Antibody variants against the conjugal transfer protein TraB

TraB is a bacterial conjugal transfer protein, and the sequence used here may be one domain of it. The site was a largely helical surface, with a hydrophobic middle and charged residues along its edges.

Target sequence: MSSPAAKDRATGNEQTVSNESILKIAKEIAVKFIEVGRITPASFDRDFKNIHTTIEAAVGKEQQ

Starting antibody Fv: VH: QVQLQQSGPRLVRPSQTLSLTCAISGDSITNPLMIWSWIRQSPSRGLEWLGRTYYFGMWLNDYAVSVKSRITVNPDTSRNQFTLQLNSVTPEDTALYYCARTNIFRYYFGIWGQGTLVTVSS VL: QSALTQPASVSGSPGQSITISCTGTSSEMADDEGLSWYQQHPDKAPKVLLYEVSKRISGVSSRFSGSKSGNTASLTISGLQAEDQADYHCSSFVSISRSVFGGGTKLTVL

This is the structural model for those sequences.
């Protein structure tokens, strides 16, 4: 029964951004970066993580 | 409070470039959760999405197929604004032009500029 | 060519209910998350009413409701009031690369 952890996931808005939504948007941004030649097979893991982390951080700021 | 304030000329001659500006207050044009679009409205075509720009470490753009060969949407980070440039206009480009903001998780156009009626005629 | 299909006009009397349809291709209507509805009074910018098919923006009356079946979304306005007389637009955020609007529906309150 981990109330504090569940409470920390809630942002106080009527709707929170789900992990699935964050991954969906991260995928769309990654596709755009591949199209413009910024992401390669060699850099994919690093670049995708950076995209995902950037979105998570921005979501955290907006929800506060 | 986020606001979008539009400016630009209201009369453009055929074959010239239509150029409009959307100034942003209350938010940053580099906000990675936001997408900045241009939309126009005419009696014959209704509302028509034209294109968007957004920032995710670099600037990215997407344009409607119908105008892709003629449109450019340019961000200006130092002035916190973005512009529409539509080349080689014809009278069919006469419309009420709007800028709008979309949150990428909410998908709808939540904040709109006041609109600019642009007439293309000789 | 890439407009969602809406009826050009609908009308109803005060107190009645009306429904406005919005139909697109399967690719345009694939994701419920991208489907939204806007109200536009004369000389005003559109104002979002519903998003994700049926979710109301804060402050929008519960008289406005939405649904979707297959490739057709519907906006229903119950208890029509004079101030509901406006243009109504549907839109789909098809992907980050493309959004599309319906042709618009003029609602007349008789």
């Amino acid at each position: 029964m981990s109330s504090p952890a569940a409470k920390d996931r809630a942002t106080g808005n009527e709707q929170t951004v789900s992990n699935e939504s964050i991954l969906k948007i991260a995928k769309e941004i990654a596709v755009k970066f591949i199209e413009v030649g910024r992401i390669t097979p060699a850099s994919f893991d690093r670049d995708f993580k950076n995209i995902h982390t950037t979105i998570e951080a921005a979501v955290g700021k907006e929800q506060q | 409070q986020v606001q979008l304030q539009q400016s630009g000329p209201r009369l453009v001659r055929p074959s010239q470039t239509l150029s409009l500006t959307c100034a942003i207050s209350g938010d940053s044009i580099t906000n990675p959760l936001m997408i900045w679009s241009w939309i126009r409205q005419s009696p014959s075509r209704g509302l028509e999405w034209l294109g968007r720009t957004y920032y995710f470490g670099m600037w990215l753009n997407d344009y409607a197929v119908s105008v892709k060969s003629r449109i450019t949407v340019n961000p200006d980070t130092s002035r916190n604004q973005f512009t529409l440039q539509l080349n080689s206009v014809t009278p069919e480009d006469t419309a009420l032009y709007y800028c709008a903001r979309t949150n990428i998780f909410r998908y709808y156009f939540g904040i709109w500029g006041q609109g600019t009626l642009v007439t293309v005629s000789s | 060519q890439s407009a969602l299909t809406q009826p050009a006009s609908v009308s109803g009397s005060p107190g009645q209910s009306i429904t406005i349809s919005c139909t697109g291709t399967s690719s345009e209507m694939a994701d419920d998350e991208g489907l939204s509805w806007y109200q536009q009074h004369p000389d005003k910018a559109p104002k979002v009413l519903l998003y994700e098919v049926s979710k109301r923006i804060s402050g929008v009356s519960s008289r406005f409701s939405g649904s979707k079946s297959g490739n057709t979304a519907s906006l229903t306005i119950s208890g029509l009031q004079a101030e509901d007389q406006a243009d109504y637009h549907c839109s789909s955020f098809v992907s980050i690369s493309r959004s599309v609007f319906g042709g618009g529906t003029k609602l007349t309150v008789l």

Every structure and binding effect described here was predicted by computation, and none was measured. Residues are numbered sequentially along each chain, without an antibody numbering scheme.

At the start, heavy-chain CDR-H2 lay over TraB I29 and F33, CDR-H3 around TraB I25, and CDR-H1 beside TraB A58. At the edges, light-chain D31 and E33 paired with TraB K24, and heavy-chain D62, in the framework, with TraB K32. Each variant was made from, and compared with, the best design up to that point, called the parent.

Heavy-chain P32I, in CDR-H1, scored above the starting design. The proline had only grazed TraB A58, whereas isoleucine rested against both T54 and A58. Its branched hydrocarbon probably reached their methyl groups better than the compact ring could. This variant became the parent.

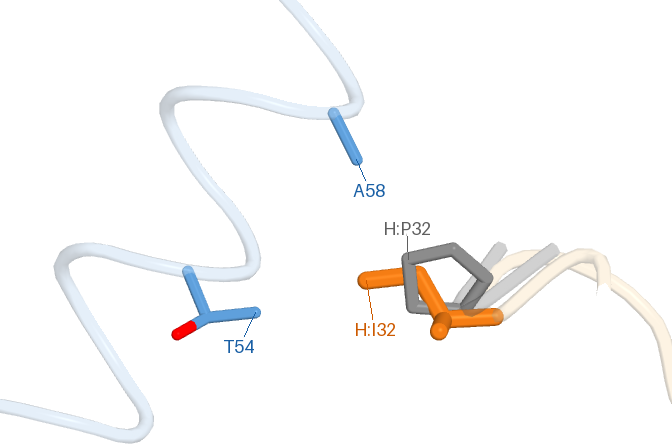
Heavy-chain P32I beside TraB T54 and A58, with the old side chain in gray, the new one in orange and target residues in blue. Throughout, dashed lines are the polar contacts of just the one model drawn; the description keeps to bonds found in a majority of the models.

With heavy-chain F56V + G57Y, both in CDR-H2, predicted affinity decreased. The phenylalanine had sat among TraB I29, F33, I51, T54 and I55, and valine reached only I29 and I55. The tyrosine met TraB F33, where glycine had made no lasting contact, and new packing appeared elsewhere against TraB V59 and I29. These additions probably could not compensate for the lost ring, although neither change was tested alone. The parent was kept.

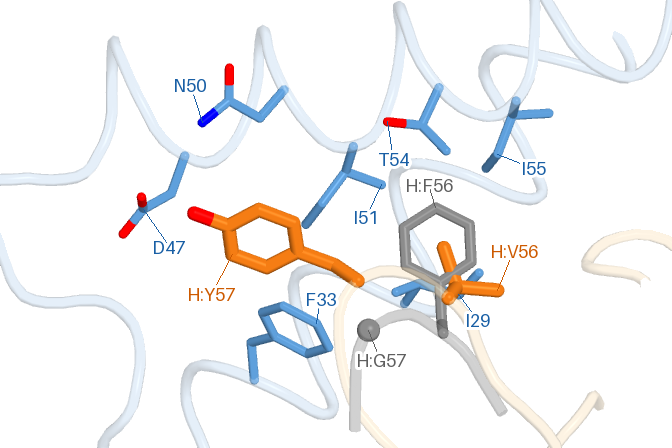
Heavy-chain F56V + G57Y with TraB residues including I29, F33, I51, T54 and I55.

Heavy-chain L33W + light-chain S95A was strongly disfavored by the calculation and was dropped. In the parent, the CDR-H1 leucine lay against TraB A58 and E62, and the CDR-L3 serine brushed TraB E28. The variant could not be placed reliably on the target, so its contacts were unknown. Tryptophan may have been too bulky, but the two effects could not be separated.

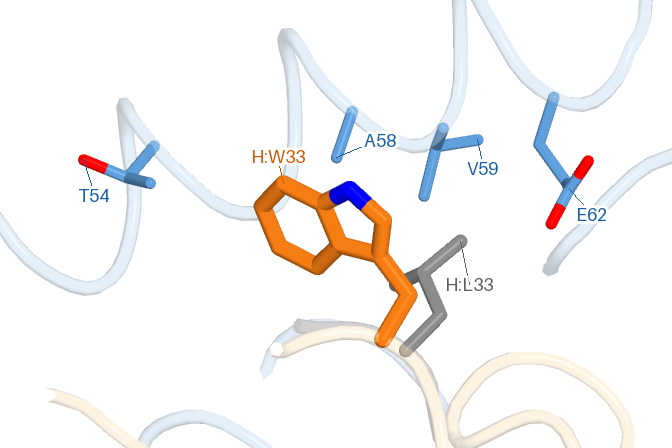
Heavy-chain L33W with TraB T54, A58, V59 and E62.

Heavy-chain I32N was expected to be a weaker binder than the parent. Asparagine still touched TraB T54 but lost A58, and a polar amide is presumably a poor partner for an alanine methyl. Of the residues tried at this position, only isoleucine packed against both, and it stayed.

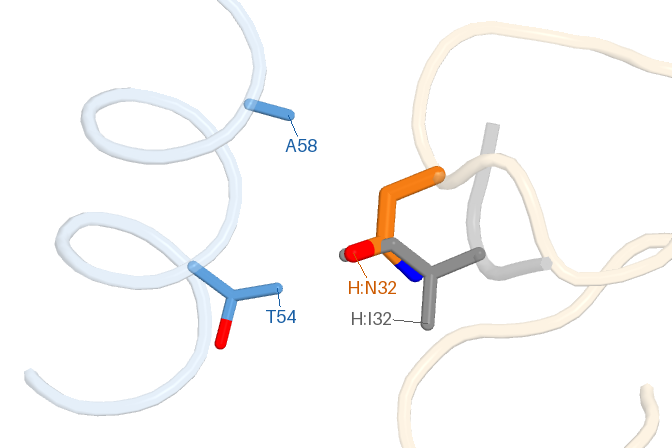
Heavy-chain I32N next to TraB T54 and A58.

Light-chain D31E, in CDR-L1, left predicted affinity about the same. The antibody shifted on the target, and heavy-chain L33 picked up TraB V59, but glutamate formed a salt bridge to TraB K24 just as aspartate had. The flexible lysine could apparently accommodate either length of acid. The change was not carried forward.

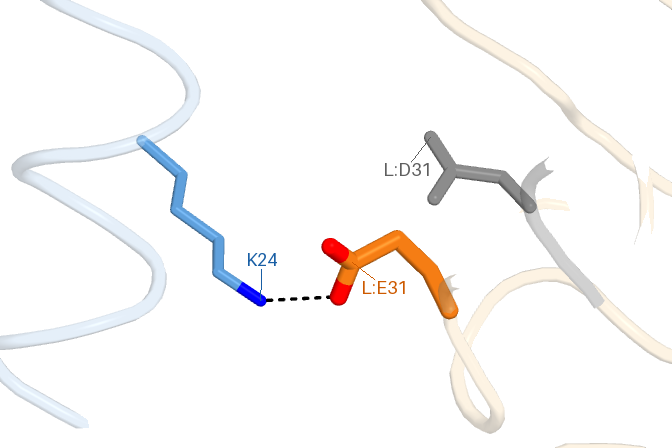
Light-chain D31E and TraB K24.

In the same loop, light-chain E33T scored level with the parent. The salt bridge to TraB K24 became a hydrogen bond from threonine. With light-chain D31 still paired to that lysine, a neutral polar partner may have been enough. The parent kept its glutamate.

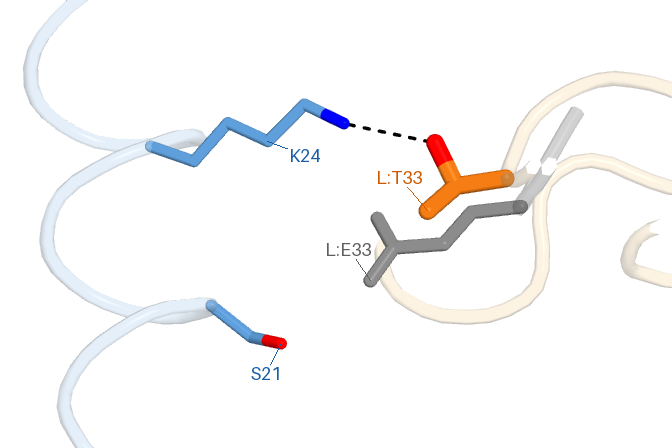
Light-chain E33T near TraB S21 and K24.

Heavy-chain L60F, in CDR-H2, increased predicted affinity. Like leucine, phenylalanine lay against TraB K32 and F33, and a hydrogen bond also appeared between light-chain S97 and TraB K32. The broader, flatter ring probably made a better fit to the target's aromatic ring and the hydrocarbon stem of its lysine. This variant became the parent.

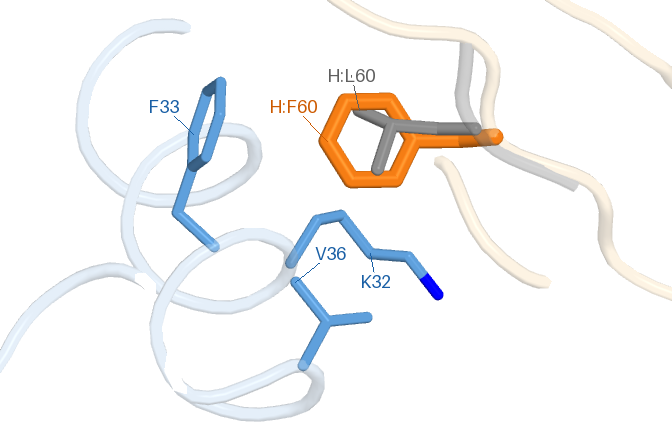
Heavy-chain L60F with TraB K32, F33 and V36.

Heavy-chain F105E, in CDR-H3, was far less likely to bind, by the model. The phenylalanine had been surrounded by TraB V17, S21, I22, I25, I55 and V59. Glutamate hydrogen-bonded to TraB S21 and made a backbone hydrogen bond with K24, but its packing shrank to S21 and I25. The antibody also moved, gaining some contacts while heavy-chain I32 lost TraB A58 and heavy-chain F56 lost TraB I51 and T54. Putting a charge into so greasy a patch probably cost much more than the hydrogen bonds returned. The phenylalanine was retained.

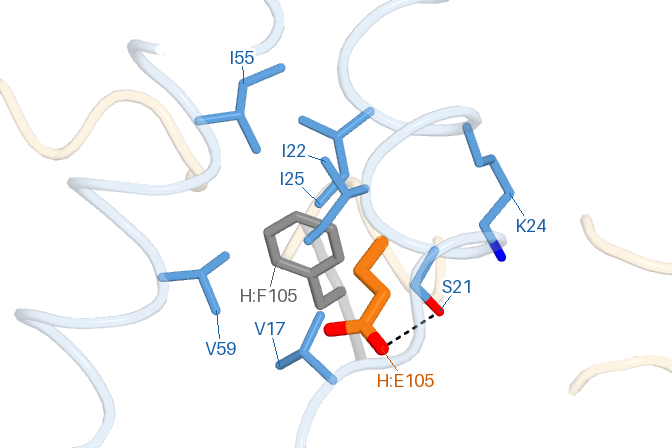
Heavy-chain F105E among TraB V17, S21, I22, K24, I25, I55 and V59.

Heavy-chain Y54D + light-chain E33Y scored far below the parent and was set aside. The original CDR-H2 tyrosine had been in light contact with TraB I29 and K32, and the glutamate had paired with TraB K24. No dependable structure of the new complex emerged. An acid beside the hydrophobic TraB I29, a large ring in place of a salt bridge, or both could have been responsible.

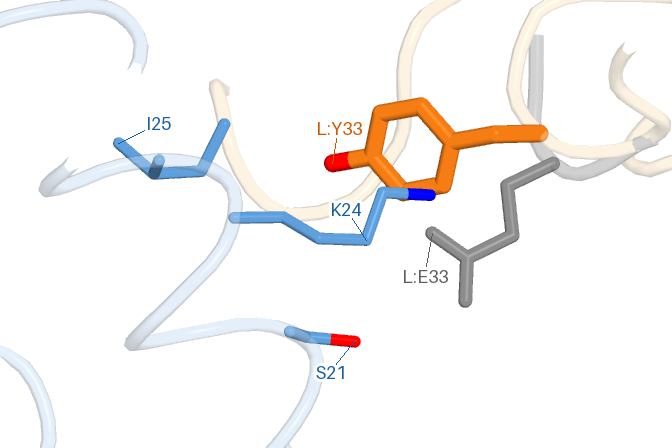
Light-chain E33Y near TraB S21, K24 and I25, with the variant superimposed on the parent's pose.

Heavy-chain I35L, in CDR-H1, was neither favored nor disfavored by the calculation. Neither isomer made a persistent contact with TraB, consistent with a conservative swap away from the contact surface. The parent remained as it was.

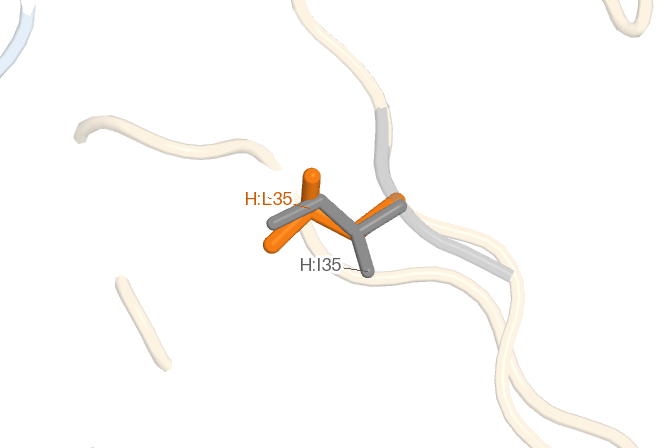
Heavy-chain I35L, with no TraB residue near enough to be drawn.

Predicted affinity held about steady with heavy-chain Y54F. Where tyrosine had skimmed TraB I29 and K32, phenylalanine settled against K32. The hydroxyl therefore seemed dispensable, and the change was not taken up.

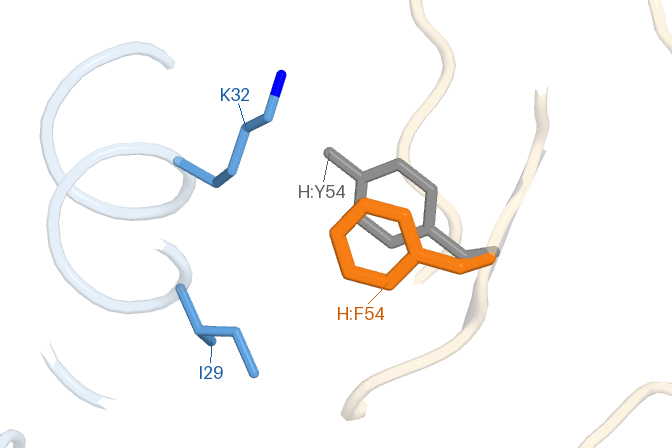
Heavy-chain Y54F beside TraB I29 and K32.

Heavy-chain Y54W also scored about the same as the parent. The larger ring packed against both TraB I29 and K32, and the contacts did not explain why this brought no gain. Tyrosine was kept, although the aromatic residues appeared interchangeable here.

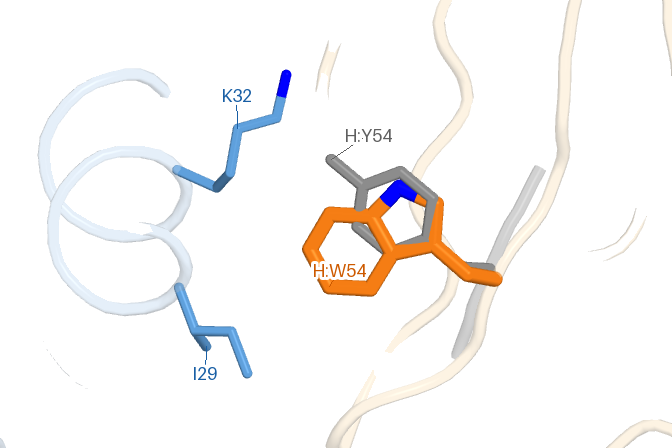
Heavy-chain Y54W beside TraB I29 and K32.

Heavy-chain I35L + N103H was expected to be a stronger binder than the parent. The leucine again stayed clear of the target. In CDR-H3, asparagine had scarcely reached TraB E62, whereas histidine lay against it and formed a hydrogen bond. Meanwhile, light-chain I96 and S97 lost their contacts with TraB K32. Since heavy-chain I35L alone had made no difference in the same parent, histidine was the likely source of the gain, though a joint effect remained possible. Both changes passed into the new parent.

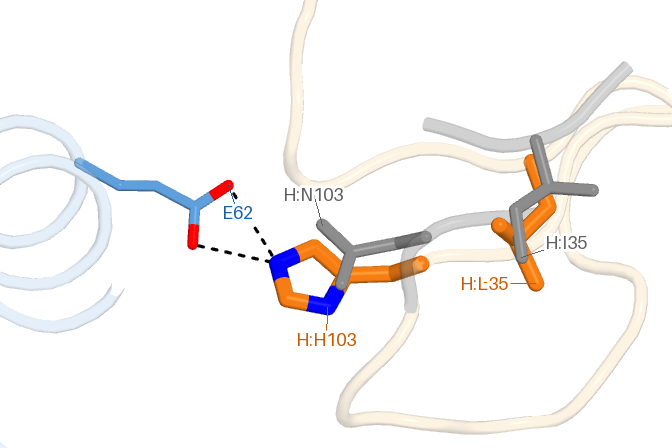
Heavy-chain I35L + N103H, shown with TraB E62.

Heavy-chain Y108R + light-chain S95G was about as likely to bind as the parent, by the model. The CDR-H3 tyrosine had grazed TraB Q15, and arginine instead formed a salt bridge with TraB D8. Glycine, like serine, only brushed TraB E28. The antibody shifted, bringing heavy-chain R106 to TraB D8 and light-chain Y51 to TraB A10. Holding this stretch near the target's N terminus in place may have cost as much as the contacts offered. Neither change was kept.

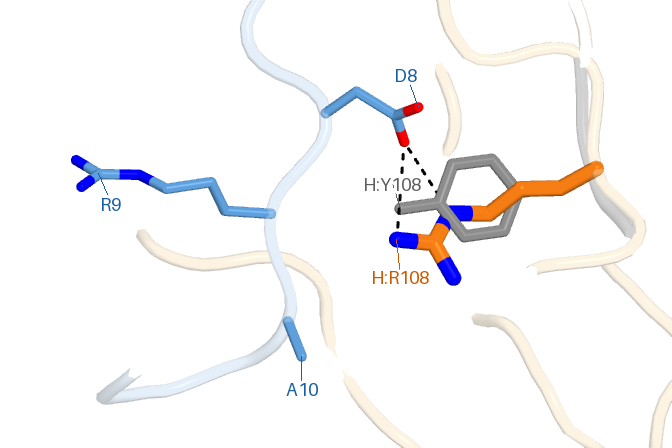
Heavy-chain Y108R near TraB D8, R9 and A10, with the parent superimposed on the variant's pose.

Light-chain S97W, in CDR-L3, made no appreciable difference to predicted affinity. Serine had been in marginal contact with TraB K32, while tryptophan covered TraB E28, V31 and K32 and hydrogen-bonded to the E28 backbone. Heavy-chain N61 also gained a backbone hydrogen bond to TraB K32, and light-chain I96 met TraB I29. The added contacts left the flat result unexplained, and the parent stood.

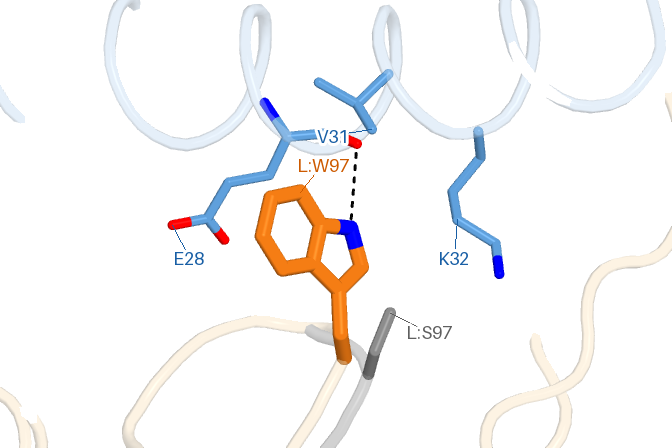
Light-chain S97W with TraB E28, V31 and K32.

The best design overall carried heavy-chain P32I + I35L + L60F + N103H, with the light chain unchanged. It scored far above the start, and its interface was predicted with confidence.

Final sequence: VH: QVQLQQSGPRLVRPSQTLSLTCAISGDSITNILMLWSWIRQSPSRGLEWLGRTYYFGMWFNDYAVSVKSRITVNPDTSRNQFTLQLNSVTPEDTALYYCARTHIFRYYFGIWGQGTLVTVSS VL: QSALTQPASVSGSPGQSITISCTGTSSEMADDEGLSWYQQHPDKAPKVLLYEVSKRISGVSSRFSGSKSGNTASLTISGLQAEDQADYHCSSFVSISRSVFGGGTKLTVL

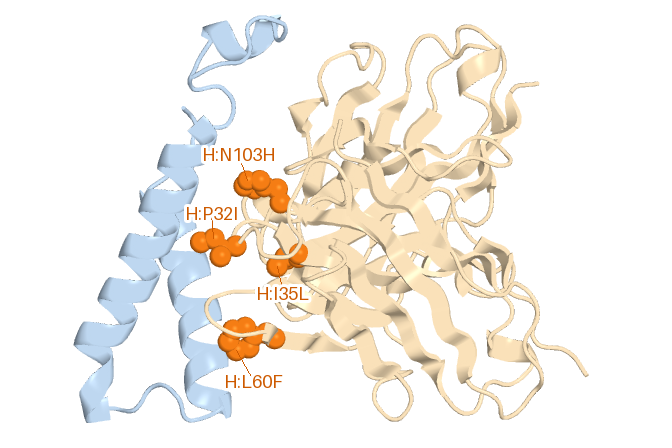
The whole final complex, with TraB in pale blue, the antibody in pale orange and the side chains that differ from the start as orange spheres.

The predictions favored a binder whose heavy chain covered the hydrophobic face of the TraB helices with aromatic rings. Heavy-chain F105 lay among TraB V17, I22, I25, I55 and V59, heavy-chain F56 among TraB I29, F33, I51 and I55, and heavy-chain F60 over TraB K32 and F33. Other nonpolar side chains completed the cover, with heavy-chain I32 and L33 around TraB A58, heavy-chain M58 by TraB V36, and heavy-chain I104 on TraB I25. At the edges, the favored design placed heavy-chain H103 against TraB E62 and kept acids, light-chain D31 and heavy-chain D62, opposite TraB K24 and K32. Either acid served at light-chain 31, as did tyrosine, phenylalanine or tryptophan at heavy-chain 54.

The clearest things to avoid, by the calculation, were an acid at heavy-chain 105 and a polar amide at heavy-chain 32. Variants with a smaller residue at heavy-chain 56, a bulkier one at heavy-chain 33 or an acid at heavy-chain 54 were also disfavored, though each carried a second change. Extra contacts toward the target's N terminus, or from a large ring at light-chain 97, brought no predicted benefit.